Mutations in a minibinder against a carboxymuconolactone decarboxylase family protein

The starting design is a 78-residue helical minibinder that lays its first helix against a carboxymuconolactone decarboxylase family protein from the Terrabacteria group. All structures and binding effects described here are computational predictions, not experimental measurements.

Target sequence: MSRLSGRGAGNRSVAWSYGDLYVRPELARRDRELMCLGVLTALGDTGAQLEVHVNGALNAGLTPSEIVEALLQAVVYCGVPRAVNATLVAKKVFAERNLLPVRPTPAG

Starting binder sequence: SDDDEEEELAWELKMGVARAIMYALLQSPEFKSKEEVAKRMPDPAKMLEKGKGNREELEKVKKEYEEFMEEVDEEAEQ

The predicted pose of the binder on its target:
């Protein structure tokens, strides 16, 4: 019973697939999650994987605001529709974790 | 470098529209969908094309979206 289990199929897949990468010291886990969020947003049609990595980003200590800013950053290269679709996925995760509403920070 | 300034404003408009839509979706937990938000906000691609070469019109649209963000913030506090 002390074994770790992911939440949902995607969370288990992430833990299995990326475990060795996430311990490498050249790039911190939170930065790796930001990179994943950007890539998945830009690819589009990646809702299941994106949900996994929004959860992973929260687990790595990223705030909801930081996650949203990463999705906004992707607009520069992938356009507004893909960023909005990614935001809807993030909204689902934030709602499940009782992290809504998410407000823009005053600095940005 | 007027071309550089106009291009930067066009990018600021695109980012402003995206930010407004995204935060509207995240600040109003009710039934707001991207379709309902889109009814109140123009298509960013169309706005950028319409304002291309017209800095004053782009700034006007940017101000409209900033006002929308204030409205969304007020709704979320209710």
């Amino acid at each position: 019973m002390s074994r770790l289990s992911g939440r949902g199929a995607g969370n288990r897949s992430v833990a299995w697939s990326y475990g060795d990468l996430y311990v490498r010291p050249e790039l911190a886990r939170r930065d790796r999650e930001l990179m994943c969020l950007g890539v998945l947003t830009a690819l589009g049609d990646t809702g299941a994987q994106l949900e996994v990595h929004v959860n992973g980003a929260l687990n790595a200590g990223l705030t909801p605001s930081e996650i949203v800013e990463a999705l906004l950053q992707a607009v520069v290269y992938c356009g507004v529709p893909r960023a909005v679709n990614a935001t809807l996925v993030a909204k689902k995760v934030f709602a499940e974790r009782n992290l809504l509403p998410v407000r823009p920070t005053p600095a940005g | 470098s007027d071309d550089d300034e106009e291009e930067e404003l066009a990018w600021e408009l695109k980012m402003g529209v995206a930010r407004a839509i995204m935060y509207a979706l995240l600040q109003s937990p009710e039934f707001k969908s991207k379709e309902e938000v889109a009814k109140r906000m123009p298509d960013p691609a169309k706005m950028l094309e319409k304002g291309k070469g017209n800095r004053e019109e782009l700034e006007k649209v940017k101000k409209e979206y900033e006002e929308f963000m204030e409205e969304v913030d007020e709704e979320a506090e209710q």

Along helix 1, binder Trp11, Lys14, Met15, Ala18, Ile21, Met22 and Leu25 cover a largely hydrophobic helical surface that includes target Leu72, Val75, Val80, Val84 and Leu88. Binder Arg19, Tyr23, Leu26 and Gln27 reach an adjoining target loop at Val102, Arg103 and Pro104. From helix 2, binder Lys34 meets target Asn85 and Leu88.

1. Met22→Phe and Lys34→Ser replace a helix 1 methionine resting on target Leu71, Leu72 and Thr87, and a lysine that hydrogen-bonds to target Asn85 and lies against Leu88. Looking at this pair, the predicted binding verdict is unfavorable, and the starting design remains the running best. The variant cannot be placed reliably on the target. A rigid ring may fit poorly where methionine can bend, or serine may be too short to reach Asn85.

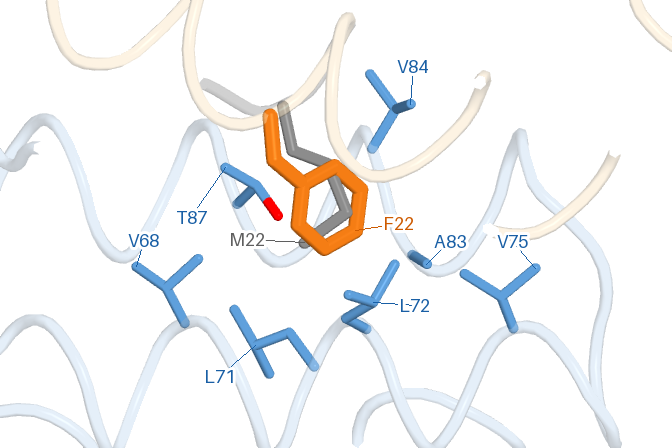
Binder Met22→Phe near target Leu71, Leu72 and Thr87, with the old side chain in gray, the new one in orange and target residues in blue. The close-ups each come from a single predicted structure, whose polar contacts are dashed; the text counts only contacts that most of the models share.

2. Tyr23→Lys changes a helix 1 residue that lies against target Val68, Val102, Arg103 and Pro104 and hydrogen-bonds to Glu69. Against the running best, predicted binding is weaker. No dependable bound arrangement emerges. Lysine could in principle pair with Glu69, but it probably cannot replace the broad ring that bridges the target's helix and loop.

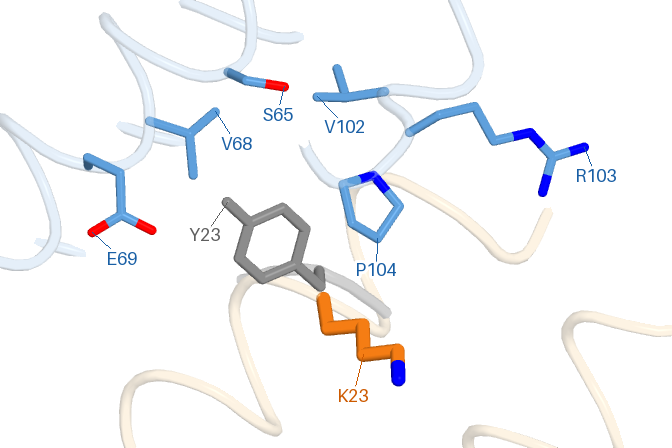
Binder Tyr23→Lys among target Val68, Glu69, Val102, Arg103 and Pro104.

3. Gln27→Ala removes a helix 1 side chain hydrogen-bonded to target Arg103, while Asp73→Phe replaces a helix 4 residue that only grazes that arginine. The computed binding verdict is greatly improved, and both mutations are carried forward. Ala27 just brushes target Pro101, but Phe73 covers the loop from Pro101 to Pro104. Binder Glu77 gains a salt bridge with target Arg103, binder Arg19 a hydrogen bond to the target Thr105 backbone, and binder Leu26 a contact with target Leu100. Aromatic packing on the loop is a plausible cause, perhaps with alanine making room, although neither mutation is tested separately.

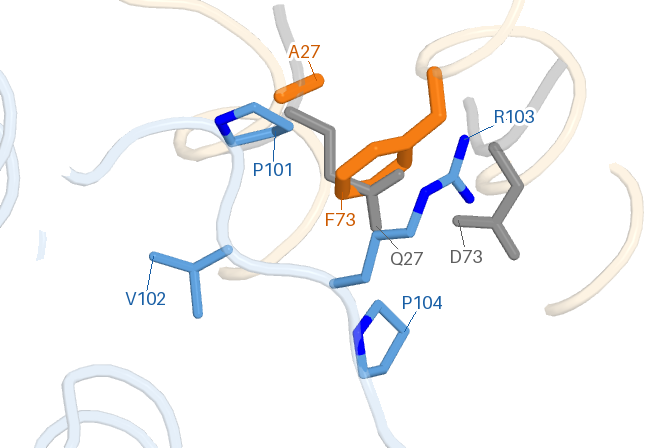
Binder Asp73→Phe and Gln27→Ala beside target Pro101, Val102, Arg103 and Pro104.

4. Leu26→Met alters a helix 1 residue surrounded by target Val68, Thr87, Lys91, Phe94, Leu100 and Val102, and Met69→Trp enlarges a helix 4 residue that skims target Pro104. Taken as a whole, this variant may well bind less tightly than the running best, according to the prediction. Met26 trades Leu100 for target Ala90, Trp69 settles on Pro104, and binder Arg19 loses its hydrogen bond to target Thr105. Methionine's flexibility or tryptophan's bulk could outweigh the added contact.

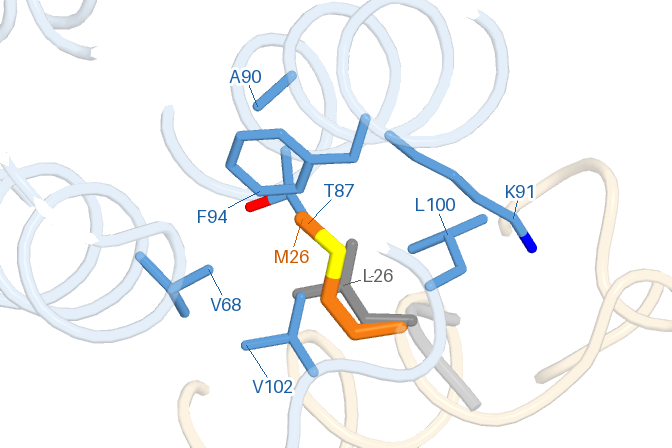
Binder Leu26→Met among target Val68, Thr87, Ala90, Phe94 and Leu100.

5. Pro29→Asp changes a binder loop residue in marginal contact with target Lys91 and Leu100. Predicted binding strength for this variant seems higher than for the running best, and Asp29 is carried forward. The aspartate touches the same residues just as lightly, while binder Leu26 loses contact with target Leu100 and binder Lys34 with target Val84. The contacts do not explain the gain, though a negative charge near Lys91 or a less constrained loop might contribute.

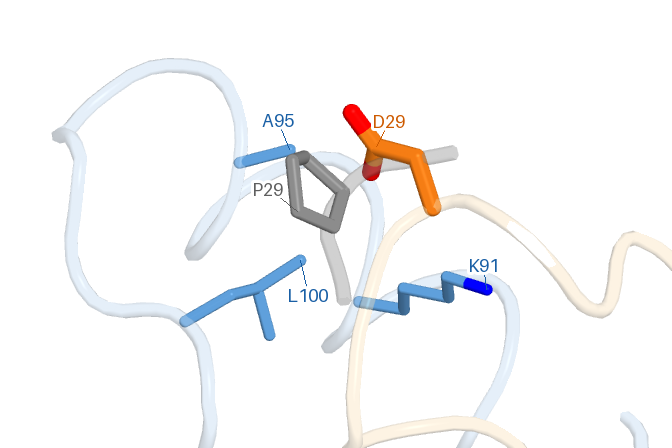
Binder Pro29→Asp near target Lys91, Ala95 and Leu100.

6. Ala18→Ser and Leu25→Val both fall in helix 1, where the alanine meets target Val75 and Val80, and the leucine rests on target Leu88 with its backbone hydrogen-bonded to Lys91. Looking at these mutations, the predicted verdict is strongly unfavorable. Ser18 loses Val80, while Val25 keeps its partners and adds target Thr87. Despite new contacts elsewhere, binder Leu26 loses both its packing and its backbone hydrogen bond with target Val102. A hydroxyl facing valines, or a shorter, β-branched side chain at position 25, may shift the helix away from the loop.

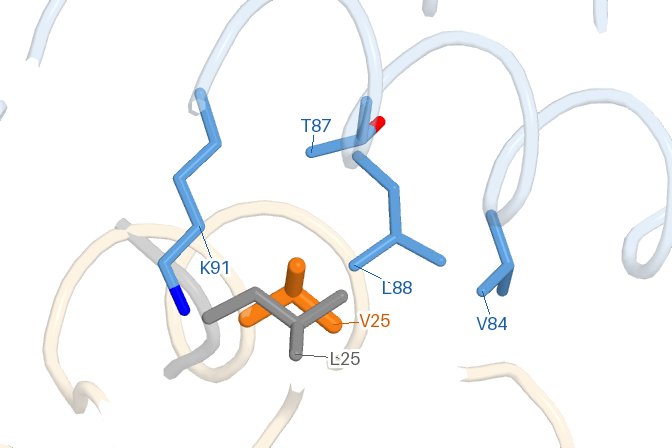
Binder Leu25→Val beside target Val84, Thr87, Leu88 and Lys91.

7. Trp11→Leu shrinks a helix 1 residue that, in the running best, only brushes target Val76. Against that design, modelled binding is about equivalent, so tryptophan stays. Leu11 makes no persistent target contact, and binder Lys14 picks up target Val75. This edge of the interface probably gains little from a large ring.

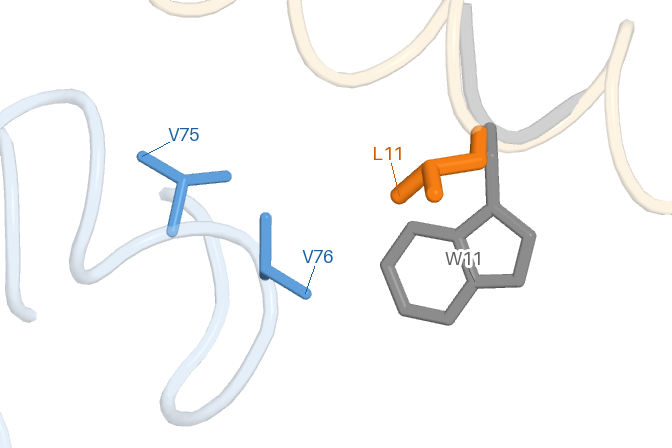
Binder Trp11→Leu near target Val75 and Val76.

8. Arg19→Gly removes a helix 1 side chain lying on target Leu72, and Lys32→Asp reverses a loop charge at the fringe of target Leu88. The computed binding verdict for this pair is worsened. Gly19 scarcely reaches Leu72, and Asp32 only grazes target Leu88 and Lys91, although other binder residues gain some packing. Reduced cover over Leu72 and glycine's low helix propensity are plausible costs, but the charge reversal may also matter.

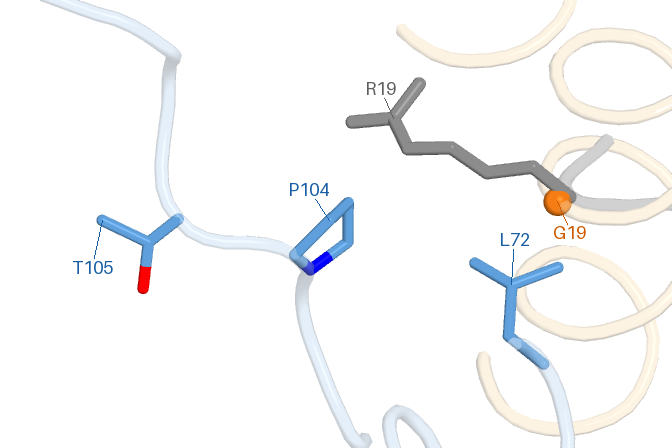
Binder Arg19→Gly near target Leu72, Pro104 and Thr105.

9. Tyr23→Leu replaces the ring that links target Val68 and Glu69 to the loop, and Glu77→Gln neutralizes the helix 4 salt-bridge partner of target Arg103. Taken together, these mutations are predicted to make the design bind far less tightly than the running best. No trustworthy placement is found, so the new contacts are unknown. Leucine has no hydroxyl to offer Glu69 and glutamine cannot form a salt bridge, which suggests that both attachments suffer.

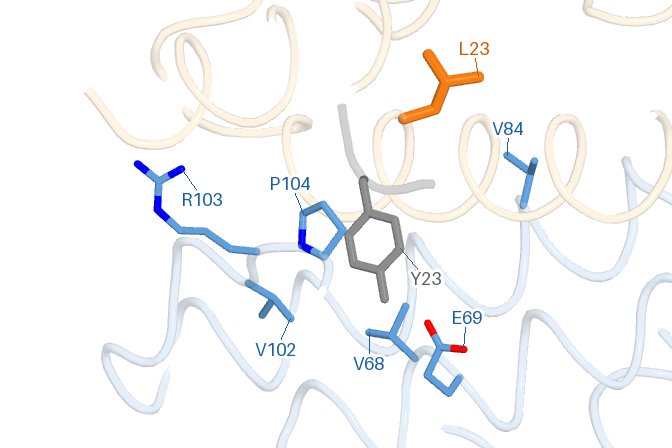
Binder Tyr23→Leu, laid onto the earlier design's pose, near target Val68, Glu69, Arg103 and Pro104.

10. Met15→Ile changes a helix 1 residue spanning target Leu72, Val75 and Val76, and Gly51→Val changes a helix 3 residue with no lasting target contact. Computed binding strength seems higher than for the running best, and both mutations are carried forward. Ile15 contacts only Leu72, and Val51 stays out of the interface, so the contacts offer no clear explanation. A less flexible side chain at position 15 or a firmer helix 3 could be responsible.

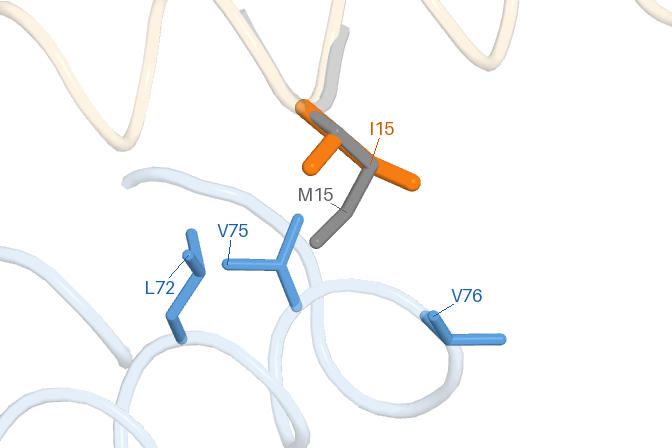
Binder Met15→Ile beside target Leu72, Val75 and Val76.

11. Leu26→Gln puts an amide where leucine sits among target Val68, Thr87, Lys91, Phe94 and Val102. Looking at this mutation, the predicted binding verdict is unfavorable. Gln26 keeps those neighbors and adds a hydrogen bond to the Thr87 backbone, while binder Ile21 loses target Val84. The new bond probably fails to repay the cost of stripping water from a polar group in a mostly hydrophobic pocket.

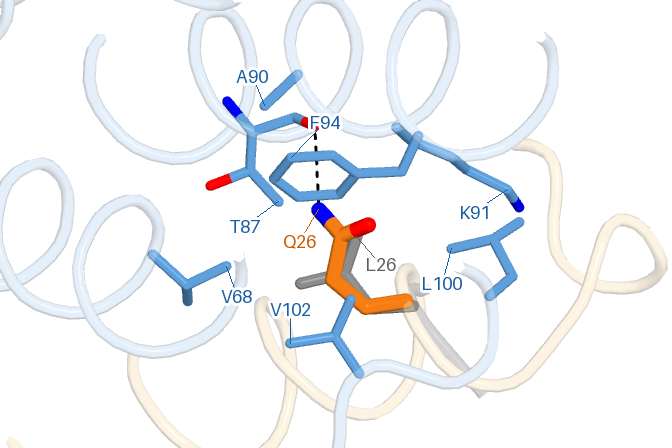
Binder Leu26→Gln among target Val68, Thr87, Lys91, Phe94 and Val102.

12. Leu26→Trp places a large aromatic group in the same pocket, where the leucine also forms a backbone-to-backbone hydrogen bond with target Val102. Against the running best, predicted binding is much weaker. Trp26 reaches target Leu71 and Leu100 and hydrogen-bonds to the Thr87 backbone, but it gives up both the packing and the hydrogen bond with Val102. The ring appears too bulky to let the loop lie against the binder's backbone.

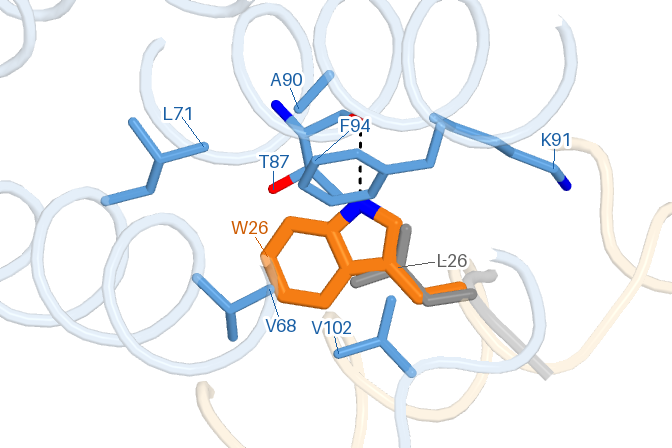
Binder Leu26→Trp among target Leu71, Thr87, Phe94 and Val102.

13. Asp29→Glu lengthens the loop residue that skims target Lys91 and Leu100, and Glu77→Trp replaces the acid paired with target Arg103. With both in the binder, the modelled binding verdict is worsened. Glu29 remains peripheral, adding a faint touch on target Ala95, while Trp77 lies on target Leu100 and Pro101. The lost salt bridge is the likelier cost, although the two effects are not separated.

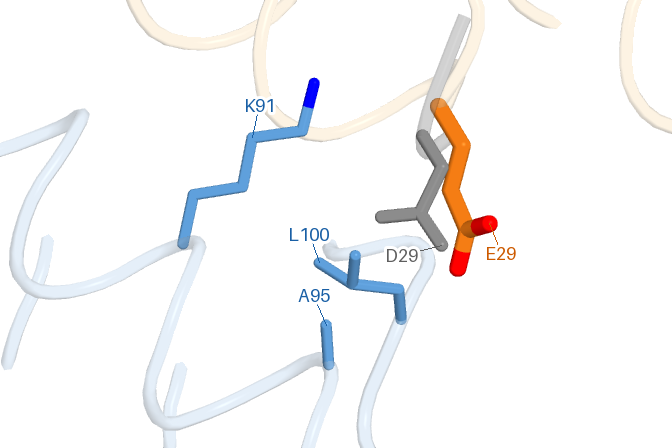
Binder Asp29→Glu near target Lys91, Ala95 and Leu100.

14. Lys14→Arg and Arg19→Phe alter helix 1 residues resting on target Val80 and Leu72, respectively. Taken as a pair, they may well loosen binding relative to the running best, by the computed estimate. Arg14 keeps Val80, and Phe19 keeps Leu72 and adds target Pro104, but binder Phe73 loses target Pro101 and Val102. The new ring may compete with Phe73 for room along the loop.

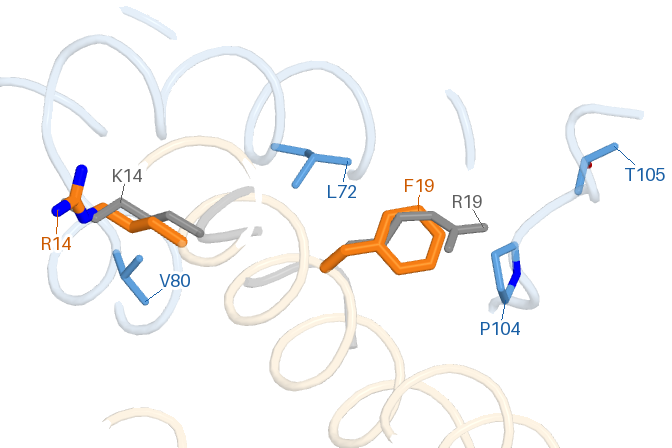
Binder Arg19→Phe and Lys14→Arg near target Leu72, Val80 and Pro104.

15. Ala18→Thr enlarges the residue facing target Val75 and Val80, and Leu26→Val shortens the one in the pocket lined by target Val68, Thr87 and Phe94. Predicted binding strength seems level with the running best, and neither mutation is kept. Thr18 contacts target Leu72 and Val80. Val26 loses Val68 and Thr87 but retains target Lys91, Phe94 and Val102, including the backbone hydrogen bond. Binder Met22 and Leu25 pick up Val68 and Thr87, respectively, which may compensate for the smaller side chain.

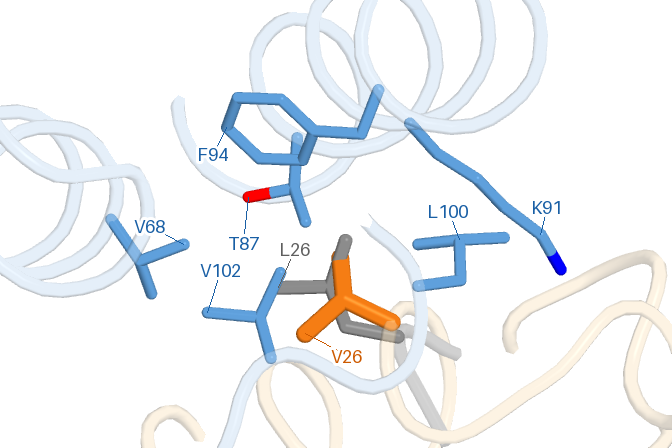
Binder Leu26→Val among target Val68, Thr87, Lys91, Phe94 and Val102.

16. Arg19→Tyr and Ile21→Trp introduce aromatic rings at helix 1 positions that contact target Leu72 and Val84, respectively. Looking at the two together, the predicted verdict is strongly unfavorable. Both contacts persist and Tyr19 adds target Pro104, but binder Phe73 loses target Pro101 and Val102, and binder Lys14 moves from target Val80 to Val75. As with phenylalanine, a ring at position 19 may disturb the loop packing, and the bulk of Trp21 may add to the penalty.

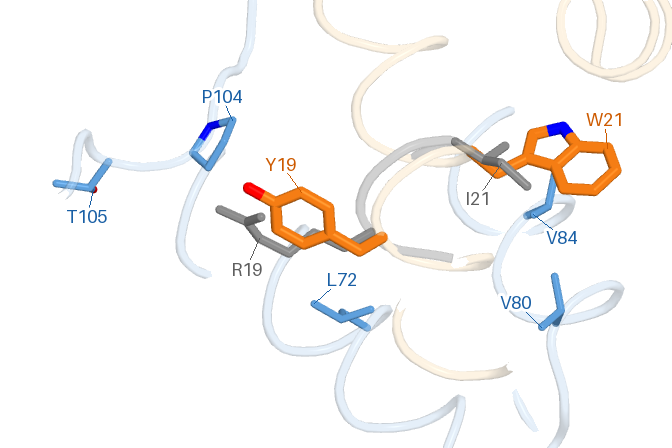
Binder Arg19→Tyr and Ile21→Trp near target Leu72, Val84 and Pro104.

The best design overall is variant 10, which carries Met15→Ile, Gln27→Ala, Pro29→Asp, Gly51→Val and Asp73→Phe. It ranks far above the starting design in predicted binding, and its interface is modelled with confidence.

Final binder sequence: SDDDEEEELAWELKIGVARAIMYALLASDEFKSKEEVAKRMPDPAKMLEKVKGNREELEKVKKEYEEFMEEVFEEAEQ

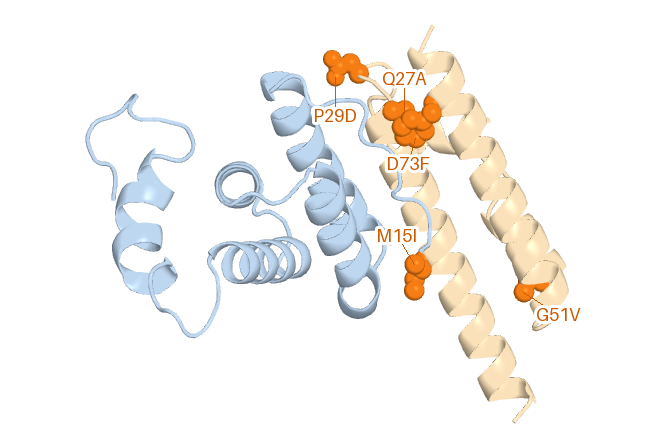
The whole final complex, with the target in pale blue, the binder in pale orange and the side chains that differ from the start as orange spheres.

The predictions favor a binder that covers the target's hydrophobic helical surface while holding the adjoining loop. Binder Ile15, Ala18, Ile21, Met22 and Leu25 supply nonpolar packing on the helices, whereas the ring at position 11 appears dispensable. Binder position 23 favors tyrosine, which lies on the loop and hydrogen-bonds to target Glu69. Position 26 favors a compact aliphatic side chain, leucine or possibly valine, that preserves the backbone hydrogen bond with target Val102. The favored designs also lay binder Phe73 across the loop, with a small residue at position 27, pair binder Glu77 with target Arg103, and place binder Asp29 near target Lys91.

The predictions disfavor lysine at binder position 23 and a polar or very bulky residue at 26. On the less certain evidence of paired mutations, they also argue against glycine or aromatic rings at 19, large rings at 21 or 22, serine at 18 combined with valine at 25, and loss of the acid at 77. Added contacts are not expected to help when they come at the expense of the binder's hold on the target loop around Val102.